The target is an HPr family phosphocarrier protein from Thermoactinomyces. Its site spans a helix carrying an aspartate and glutamines, the loop that follows, and parts of neighboring strands, loops and helices.

Target sequence: MKELRFQCKIPSRIPLEKMIQFVQKIDQFDSVILIQSQHTTINGRSLLGMCILATGLVNSQVTLLISGPDAQMVFEQMKDLLFEKAG

The starting binder, an antibody Fv: VH: EVQLVESGGGVVQPGGSLRLSCVASGFTFSDHNMNWVRQAPGKGLEWVAFVSRILGTKYYAESVRGRFTISRDDSKNTVFLQMDSLRPEDTAIYYCAKQSSPPDFPENVESAFHWGQGTLVTVSS VL: QSALTQPASVSGSPGQSITISCTGTSSDLGKYSPVSWYRQHPGEAPKAIIFDDSKRPSGISNRFSGSKFGNTASLTISGLQAEDEADYYCAAKTFKIPWLFGGGTKVTVL

Here is the predicted structure of the unmutated complex.
Amino acid sequence: MKELRFQCKIPSRIPLEKMIQFVQKIDQFDSVILIQSQHTTINGRSLLGMCILATGLVNSQVTLLISGPDAQMVFEQMKDLLFEKAG
Amino acid sequence: EVQLVESGGGVVQPGGSLRLSCVASGFTFSDHNMNWVRQAPGKGLEWVAFVSRILGTKYYAESVRGRFTISRDDSKNTVFLQMDSLRPEDTAIYYCAKQSSPPDFPENVESAFHWGQGTLVTVSS
Amino acid sequence: QSALTQPASVSGSPGQSITISCTGTSSDLGKYSPVSWYRQHPGEAPKAIIFDDSKRPSGISNRFSGSKFGNTASLTISGLQAEDEADYYCAAKTFKIPWLFGGGTKVTVL
């Protein structure tokens, strides 16, 4: 599996501890992670990027793009840890 | 040519300490996750420790958690394994392993290790 | 607690095909975890022969092939030769730890 695309909604609140744990957990994987809104693209591996997500994109619908050999593993961590199901 | 040269192995008594080093050449060290993998005499491979390329995030096998510390010095192309409170069951050849290319090259990314030749650690009284 | 399960040994005659299995649980080796395979001749460091389930590094014979179905990965060696006699290990990423190895399989060429 090389590429995954998933629609999701950013939670209304993401605790700082959860963001740190997520960034540390994902740091072991190799896939590229992008979170896209209409006009913004955020690097999902960056704590700074996740903070921007948590302050500027709360409750927004976003597209999650994950590409690489372990993309499905990254997807499972991301959807279980930080994101609400779209819709 | 990718080279990984481990050093620092030797004979130590139970409860002792050793520090292993792995000096890398032939690739951009800072672009790669690094691992230690060990092999006890006559046994299989056991992953020991991981340190990431970006954040330096560290993971350990449960058998060594709290006793071993992995670290890296990108300015010296070196990964380290500090081993404290050593036990006879830690006796093994310790391999340094380079993980695949950076994730920004998806068509050419290998998720496989490139291995050094190992350094022997013997823990016995 | 789970580990990747491999048969302890597999044997075959020259020219035959053999298959080595590598099985885990969904928490250790899931449908989507990339699997790699390593060959180790006696006294040598391991060498990668398969990565990303089925891809071969440069210089590895096409007699080696990998596949994965569900929680089981397989390494197949076709046209078995004397130099294929070695220990073979699977490895996978897991959700709990970065890497988990199989227990290893000794291949004997009869």
């Amino acid at each position: 599996m090389k590429e995954l695309r998933f629609q999701c909604k950013i939670p209304s609140r993401i605790p700082l501890e959860k963001m740190i744990q997520f960034v540390q957990k994902i740091d072991q994987f190799d896939s590229v992670i992008l979170i896209q809104s209409q006009h913004t693209t955020i690097n999902g591996r960056s704590l700074l990027g996740m903070c921007i997500l948590a302050t500027g994109l709360v409750n927004s619908q976003v597209t999650l793009l994950i590409s690489g050999p372990d993309a499905q593993m990254v997807f499972e961590q991301m959807k279980d840890l930080l994101f609400e199901k779209a819709g | 040519e990718v080279q990984l040269v481990e050093s620092g192995g030797g004979v130590v008594q139970p409860g002792g300490s050793l520090r292993l080093s792995c000096v890398a050449s032939g690739f951009t060290f800072s672009d790669h996750n690094m691992n230690w993998v060990r092999q006890a005499p006559g046994k299989g491979l056991e992953w020991v420790a991981f340190v990431s390329r970006i954040l330096g995030t560290k993971y350990y096998a449960e058998s060594v958690r709290g006793r071993f510390t992995i670290s890296r010095d990108d300015s010296k192309n070196t990964v380290f394994l500090q081993m404290d409170s050593l036990r006879p069951e830690d006796t093994a050849i310790y391999y340094c392993a380079k993980q695949s290319s950076p994730p920004d090259f998806p068509e050419n990314v290998e998720s496989a290790f490139h291995w050094g030749q190992g350094t022997l650690v013997t823990v016995s009284s | 607690q789970s580990a990747l399960t491999q048969p302890a040994s597999v044997s075959g005659s020259p020219g035959q095909s053999i298959t080595i299995s590598c099985t885990g649980t969904s928490s250790d080796l899931g449908k989507y975890s990339p699997v790699s395979w390593y060959r180790q001749h006696p006294g040598e460091a391991p060498k990668a022969i398969i990565f990303d389930d089925s891809k071969r590094p440069s210089g590895i014979s096409n007699r080696f092939s990998g596949s994965k179905f569900g929680n089981t990965a397989s390494l197949t060696i076709s046209g078995l030769q004397a130099e294929d006699e070695a220990d073979y290990y699977c490895a996978a990423k897991t959700f709990k730890i970065p890497w988990l190895f199989g227990g290893g399989t000794k291949v004997t060429v009869l």

Numbering runs sequentially along each chain. Antibody residues are marked VH or VL, and unmarked residues are the target's. All structures and outcomes here are computed predictions, and none has been checked by experiment.

What happens when VH takes G to P at position 56, T to V at position 57 and V to F at position 109? The modelled interaction gets much weaker, with no reliable placement of the antibody. In CDR-H2, VH T57 originally hydrogen-bonds to D27 and VH G56 grazes it, while VH V109 makes no lasting contact. Valine lacks threonine's hydroxyl and proline restricts the backbone, so either could disturb this loop, but the substitutions are not tested separately.

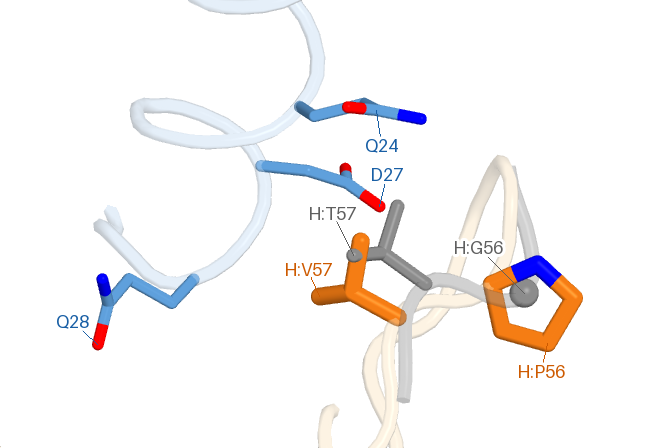
VH T57V and G56P near Q24, D27 and Q28, with old side chains gray, new ones orange and target residues blue. These views use one predicted model apiece and draw its polar contacts as dashes; a bond that most other predictions lack is treated as absent in the text.

How does I to F at VH position 54 fare alongside S to T at VL position 33? The pair scores about level with the start. VH F54 reaches R45, and VL T33 settles against M73, which the serine only brushed. However, VL K93 and VL F95 lose M73, and VL P34 loses D70, so gains and losses may cancel.

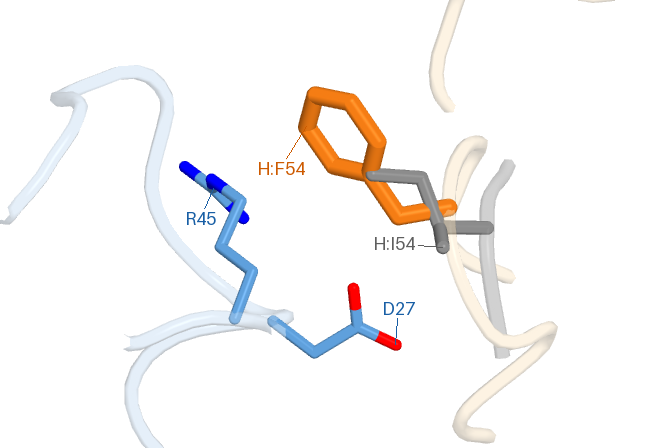
VH I54F with D27 and R45.

What about I to F at VH position 54 alone? This is a better predicted binder and becomes the best design so far. The ring only skims D27, as isoleucine did, but the backbone of VH L55 gains a hydrogen bond to D27 and VL P34 meets P69. The benefit may lie in how the loop sits, and the VL substitution in the previous step apparently offset it.

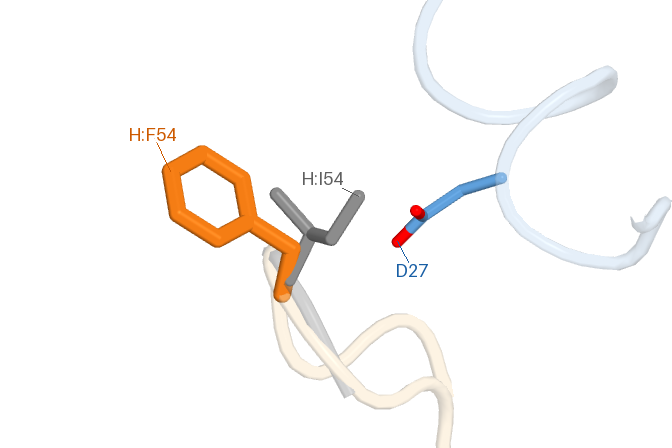
VH I54F beside D27.

With VH F54 carried forward, what does T to H at VH position 57 do? The modelled interaction gets weaker. Histidine rests against Q24 but gives up threonine's hydrogen bond and close fit to D27, and VH Y59 no longer lies against Q28. A small hydroxyl side chain seems to suit this spot better than a ring.

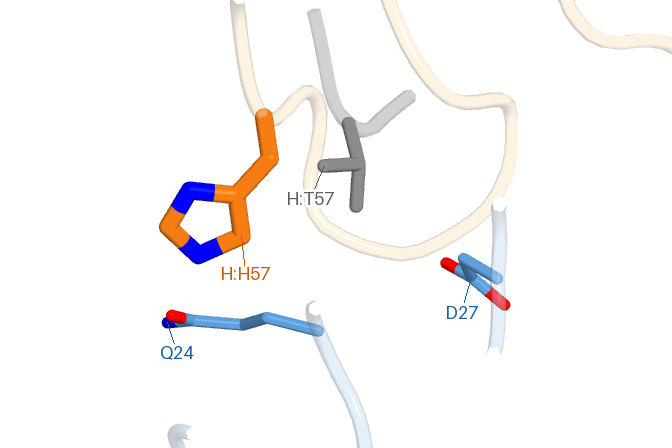
VH T57H with Q24 and D27.

Does S to G at VH position 100 matter? The prediction is essentially unchanged, and serine stays. Neither residue keeps a contact with the target from this CDR-H3 position, which fits the lack of effect.

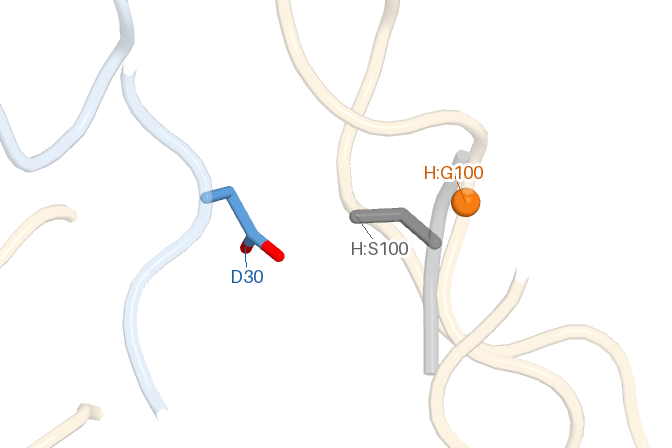
VH S100G near D30.

What follows from L to Y at position 55, Q to M at position 99 and D to S at position 104, all in VH? The variant scores above the best design so far and replaces it. VH Y55 keeps leucine's contacts with V23 and D27 and adds a hydrogen bond to the L47 backbone. VH M99 gives up glutamine's hydrogen bond to D30, and VH position 104 stays clear of the target. Removing an acid may help near a site bearing D27, D30 and D70, but this step cannot assign the credit.

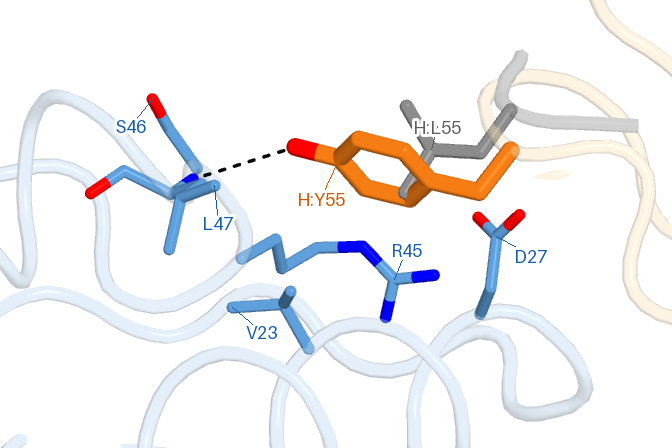
VH L55Y with V23, D27, R45, S46 and L47.

Building on that design, how does N to T at VH position 33 turn out? It gives a far poorer predicted binder. The CDR-H1 asparagine hydrogen-bonds to the Q28 backbone, whereas threonine makes no sustained contact, probably because it is too short. VH Y59 also loses its hydrogen bond to Q28, and new contacts from VH F105 to V32 and S67 do not make up the difference.

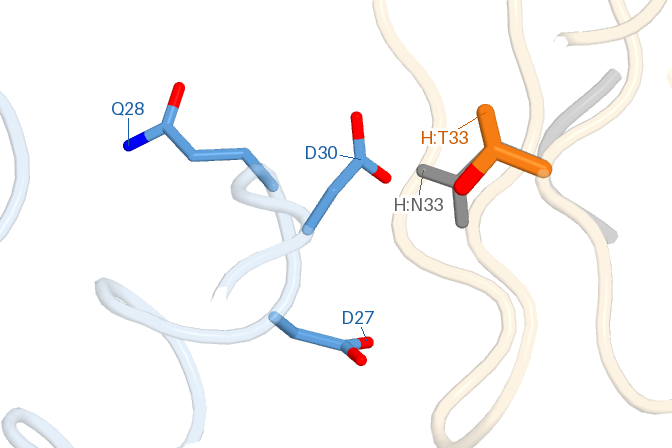
VH N33T with D27, Q28 and D30.

What is the effect of P to V at position 34 and P to L at position 98, both in VL? The variant scores far below the best design so far. VL P34 nestles against P69 and D70, while valine only grazes P69. VL position 98 loses a faint touch on Q28, and VL K93 no longer lies against F29 and D70. The prolines may hold their loops in shape, though their separate roles are unresolved.

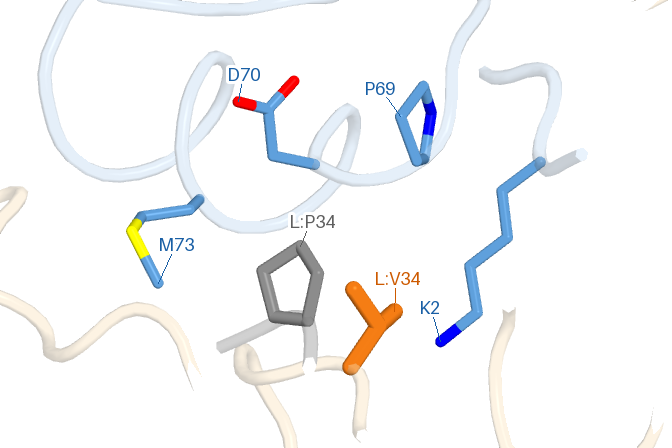
VL P34V with K2, P69, D70 and M73.

And S to V at VH position 52, with G to H at VH position 56? The modelled interaction gets much weaker, leaving no trustworthy pose. VH S52 sits against D27 and hydrogen-bonds to it, which valine's side chain cannot do. That is a plausible cause, although histidine replacing a glycine at the edge of D27 could also contribute.

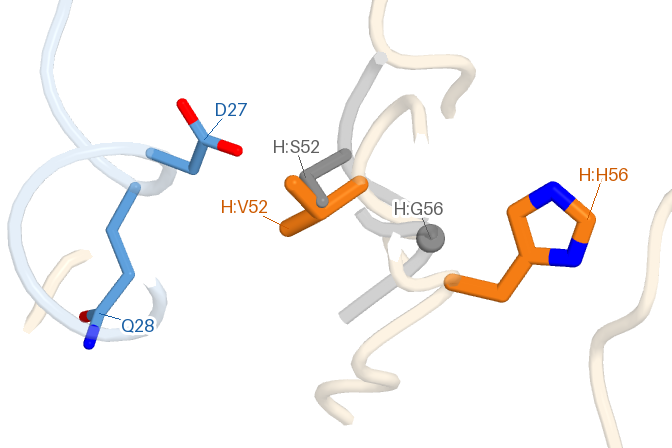
VH S52V and G56H with D27 and Q28.

How does the design respond to R to P at VH position 53 and Y to D at VH position 55? It becomes a far poorer predicted binder, and its placement is uncertain. VH R53 forms a salt bridge with D30 and a hydrogen bond to the F29 backbone, and proline's ring can supply neither. Aspartate puts a negative charge where tyrosine lay against D27. Either could be costly.

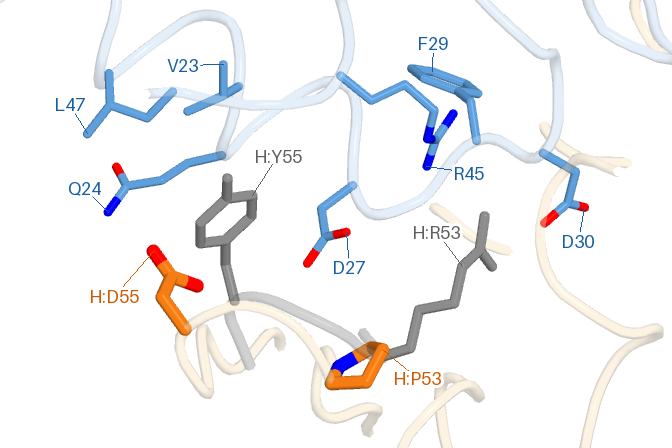
VH Y55D and R53P, laid onto the earlier design's pose, with V23, Q24, D27, F29, D30, R45 and L47.

Suppose VH takes S to V at position 52 and Y to Q at position 55, while VL takes Y to R at position 32? The result scores far below the best design so far, with no dependable binding arrangement. The substitutions remove the serine hydroxyl that meets D27, the VH ring against V23 and D27, and the VL ring against Q72 and E76. Both variants with VH V52 fare badly, which casts suspicion on it without isolating it.

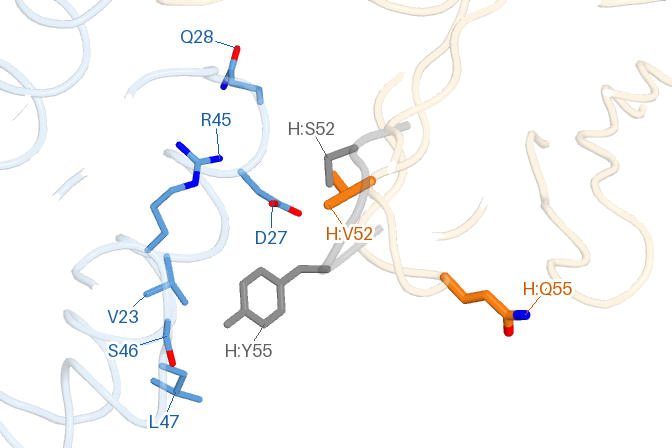
VH Y55Q and S52V, laid onto the earlier design's pose, with V23, D27, Q28, R45, S46 and L47.

What if Y to L at VH position 55 restores the original residue? The modelled interaction holds about steady, and tyrosine is retained. Leucine loses V23 and the hydrogen bond to L47, yet still lies against D27 and bonds to it through the backbone. Tyrosine's extra reach thus seems dispensable, and the earlier gain more likely came from VH M99, VH S104 or both.

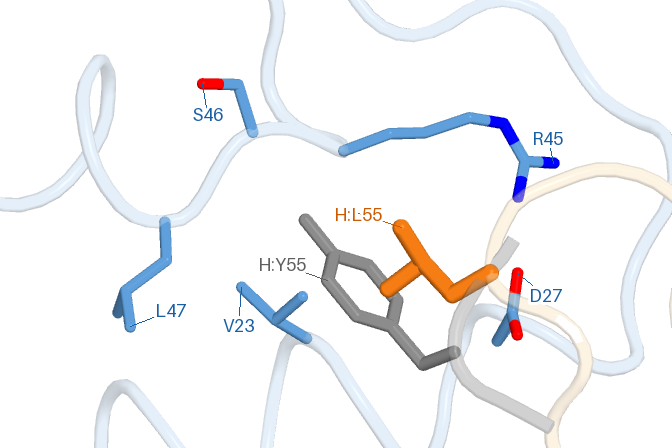
VH Y55L with V23, D27, R45, S46 and L47.

What comes of F to R at position 50, F to L at position 54 and Y to F at position 55, all in VH? The modelled interaction gets much weaker, and no convincing pose emerges. Arginine puts a charge where VH F50 presses against Q28, and leucine removes the helpful VH F54 ring near D27. Losing the tyrosine hydroxyl that reaches L47 is the least likely culprit, since leucine is tolerated there.

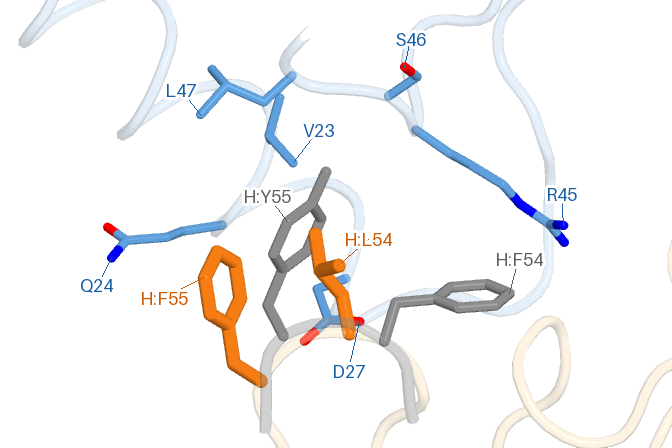
VH Y55F and F54L with V23, Q24, D27, R45, S46 and L47.

How do R to F at VH position 53 and S to L at VH position 100 compare with the best design so far? They score below it. VH F53 lies against R45, removing the closeness of two positive charges, but forfeits the D30 salt bridge and the bond to F29. VH S100 hydrogen-bonds to D30 in the current design, and leucine does not. Satisfying D30 appears to matter more than relieving repulsion from R45.

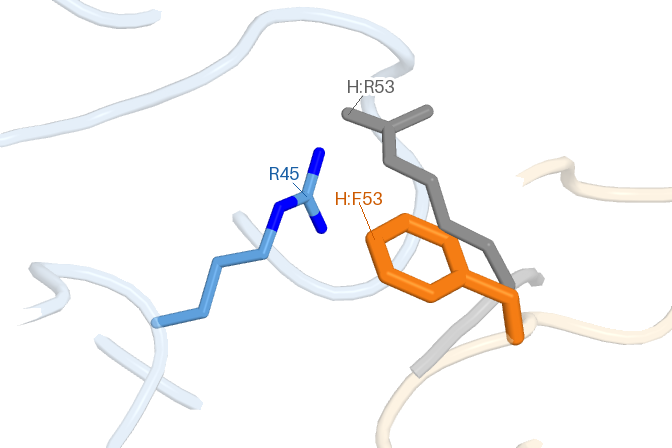
VH R53F beside R45, with the old binder laid onto the new pose.

What do G to L at VH position 56 and P to Y at VH position 103 bring? They yield a better predicted binder, and both are kept. VH L56 only brushes D27, as glycine did. Where proline touched D30, S31 and V32, VH Y103 spreads across M1, V32, S67 and G68. VH N33 also gains a hydrogen bond to the D27 backbone. The broad ring is the likelier source of the gain, although it is not tested alone.

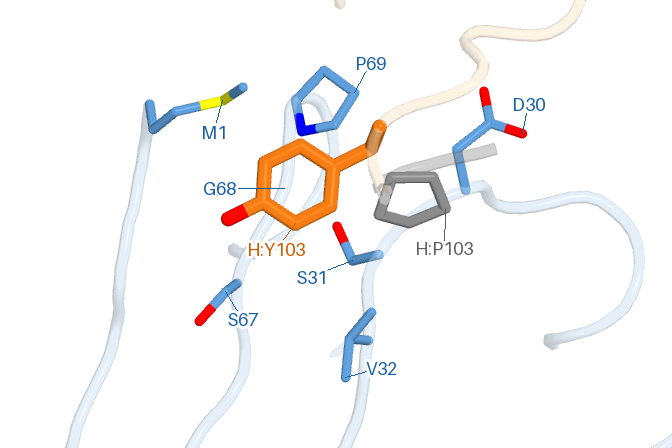
VH P103Y with M1, D30, S31, V32, S67, G68 and P69.

From there, what does F to H at VL position 95 do? The variant scores far below the best design so far and cannot be placed reliably. In CDR-L3, VL F95 lies against M73 and E76 while its backbone hydrogen-bonds to K25. A smaller, more polar ring probably covers the methionine and the glutamate's hydrocarbon stem less well.

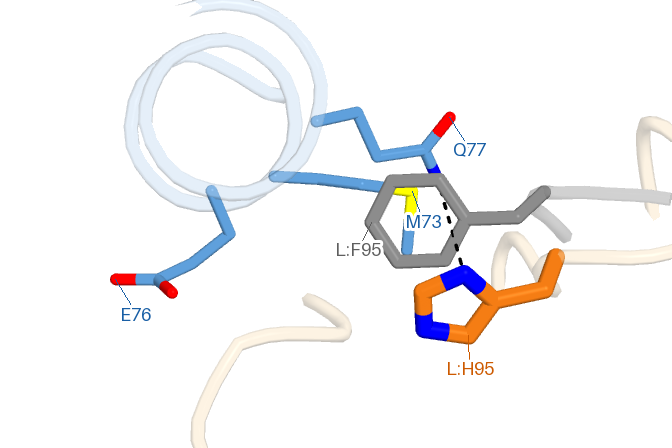
VL F95H with M73, E76 and Q77.

The best design overall is a far better predicted binder than the start, with a confidently modelled interface. It carries VH F54, Y55, L56, M99, Y103 and S104, and VL is unchanged.

Its sequence: VH: EVQLVESGGGVVQPGGSLRLSCVASGFTFSDHNMNWVRQAPGKGLEWVAFVSRFYLTKYYAESVRGRFTISRDDSKNTVFLQMDSLRPEDTAIYYCAKMSSPYSFPENVESAFHWGQGTLVTVSS VL: QSALTQPASVSGSPGQSITISCTGTSSDLGKYSPVSWYRQHPGEAPKAIIFDDSKRPSGISNRFSGSKFGNTASLTISGLQAEDEADYYCAAKTFKIPWLFGGGTKVTVL

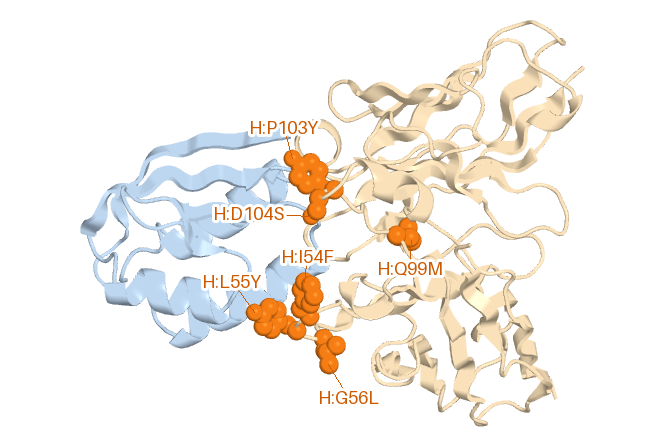
The whole final complex, with the target pale blue, the binder pale orange and side chains that differ from the start as orange spheres.

The predictions favor a binder that surrounds D27, Q28 and D30 with hydrogen bonds and complementary charge. That means asparagine at VH 33 for the target backbone, small hydroxyl residues at VH 52 and 57 for D27 and Q24, and VH R53 and VL K93 for the acids D30 and D70. Around this polar center they favor rings: VH F50 and VH Y59 at Q28, VH F54 by D27, VH Y103 near V32 and S67, VL P34 at P69, and VL F95 over M73. VH 55 accepts leucine or tyrosine, and VH 56 need not be glycine.

The clearest things to avoid are threonine at VH 33 and histidine at VH 57 or VL 95, each tested alone. Combined substitutions also caution against removing the VH S52 hydroxyl, the VH R53 charge or the VL prolines at 34 and 98, and against putting proline or new charges into CDR-H2.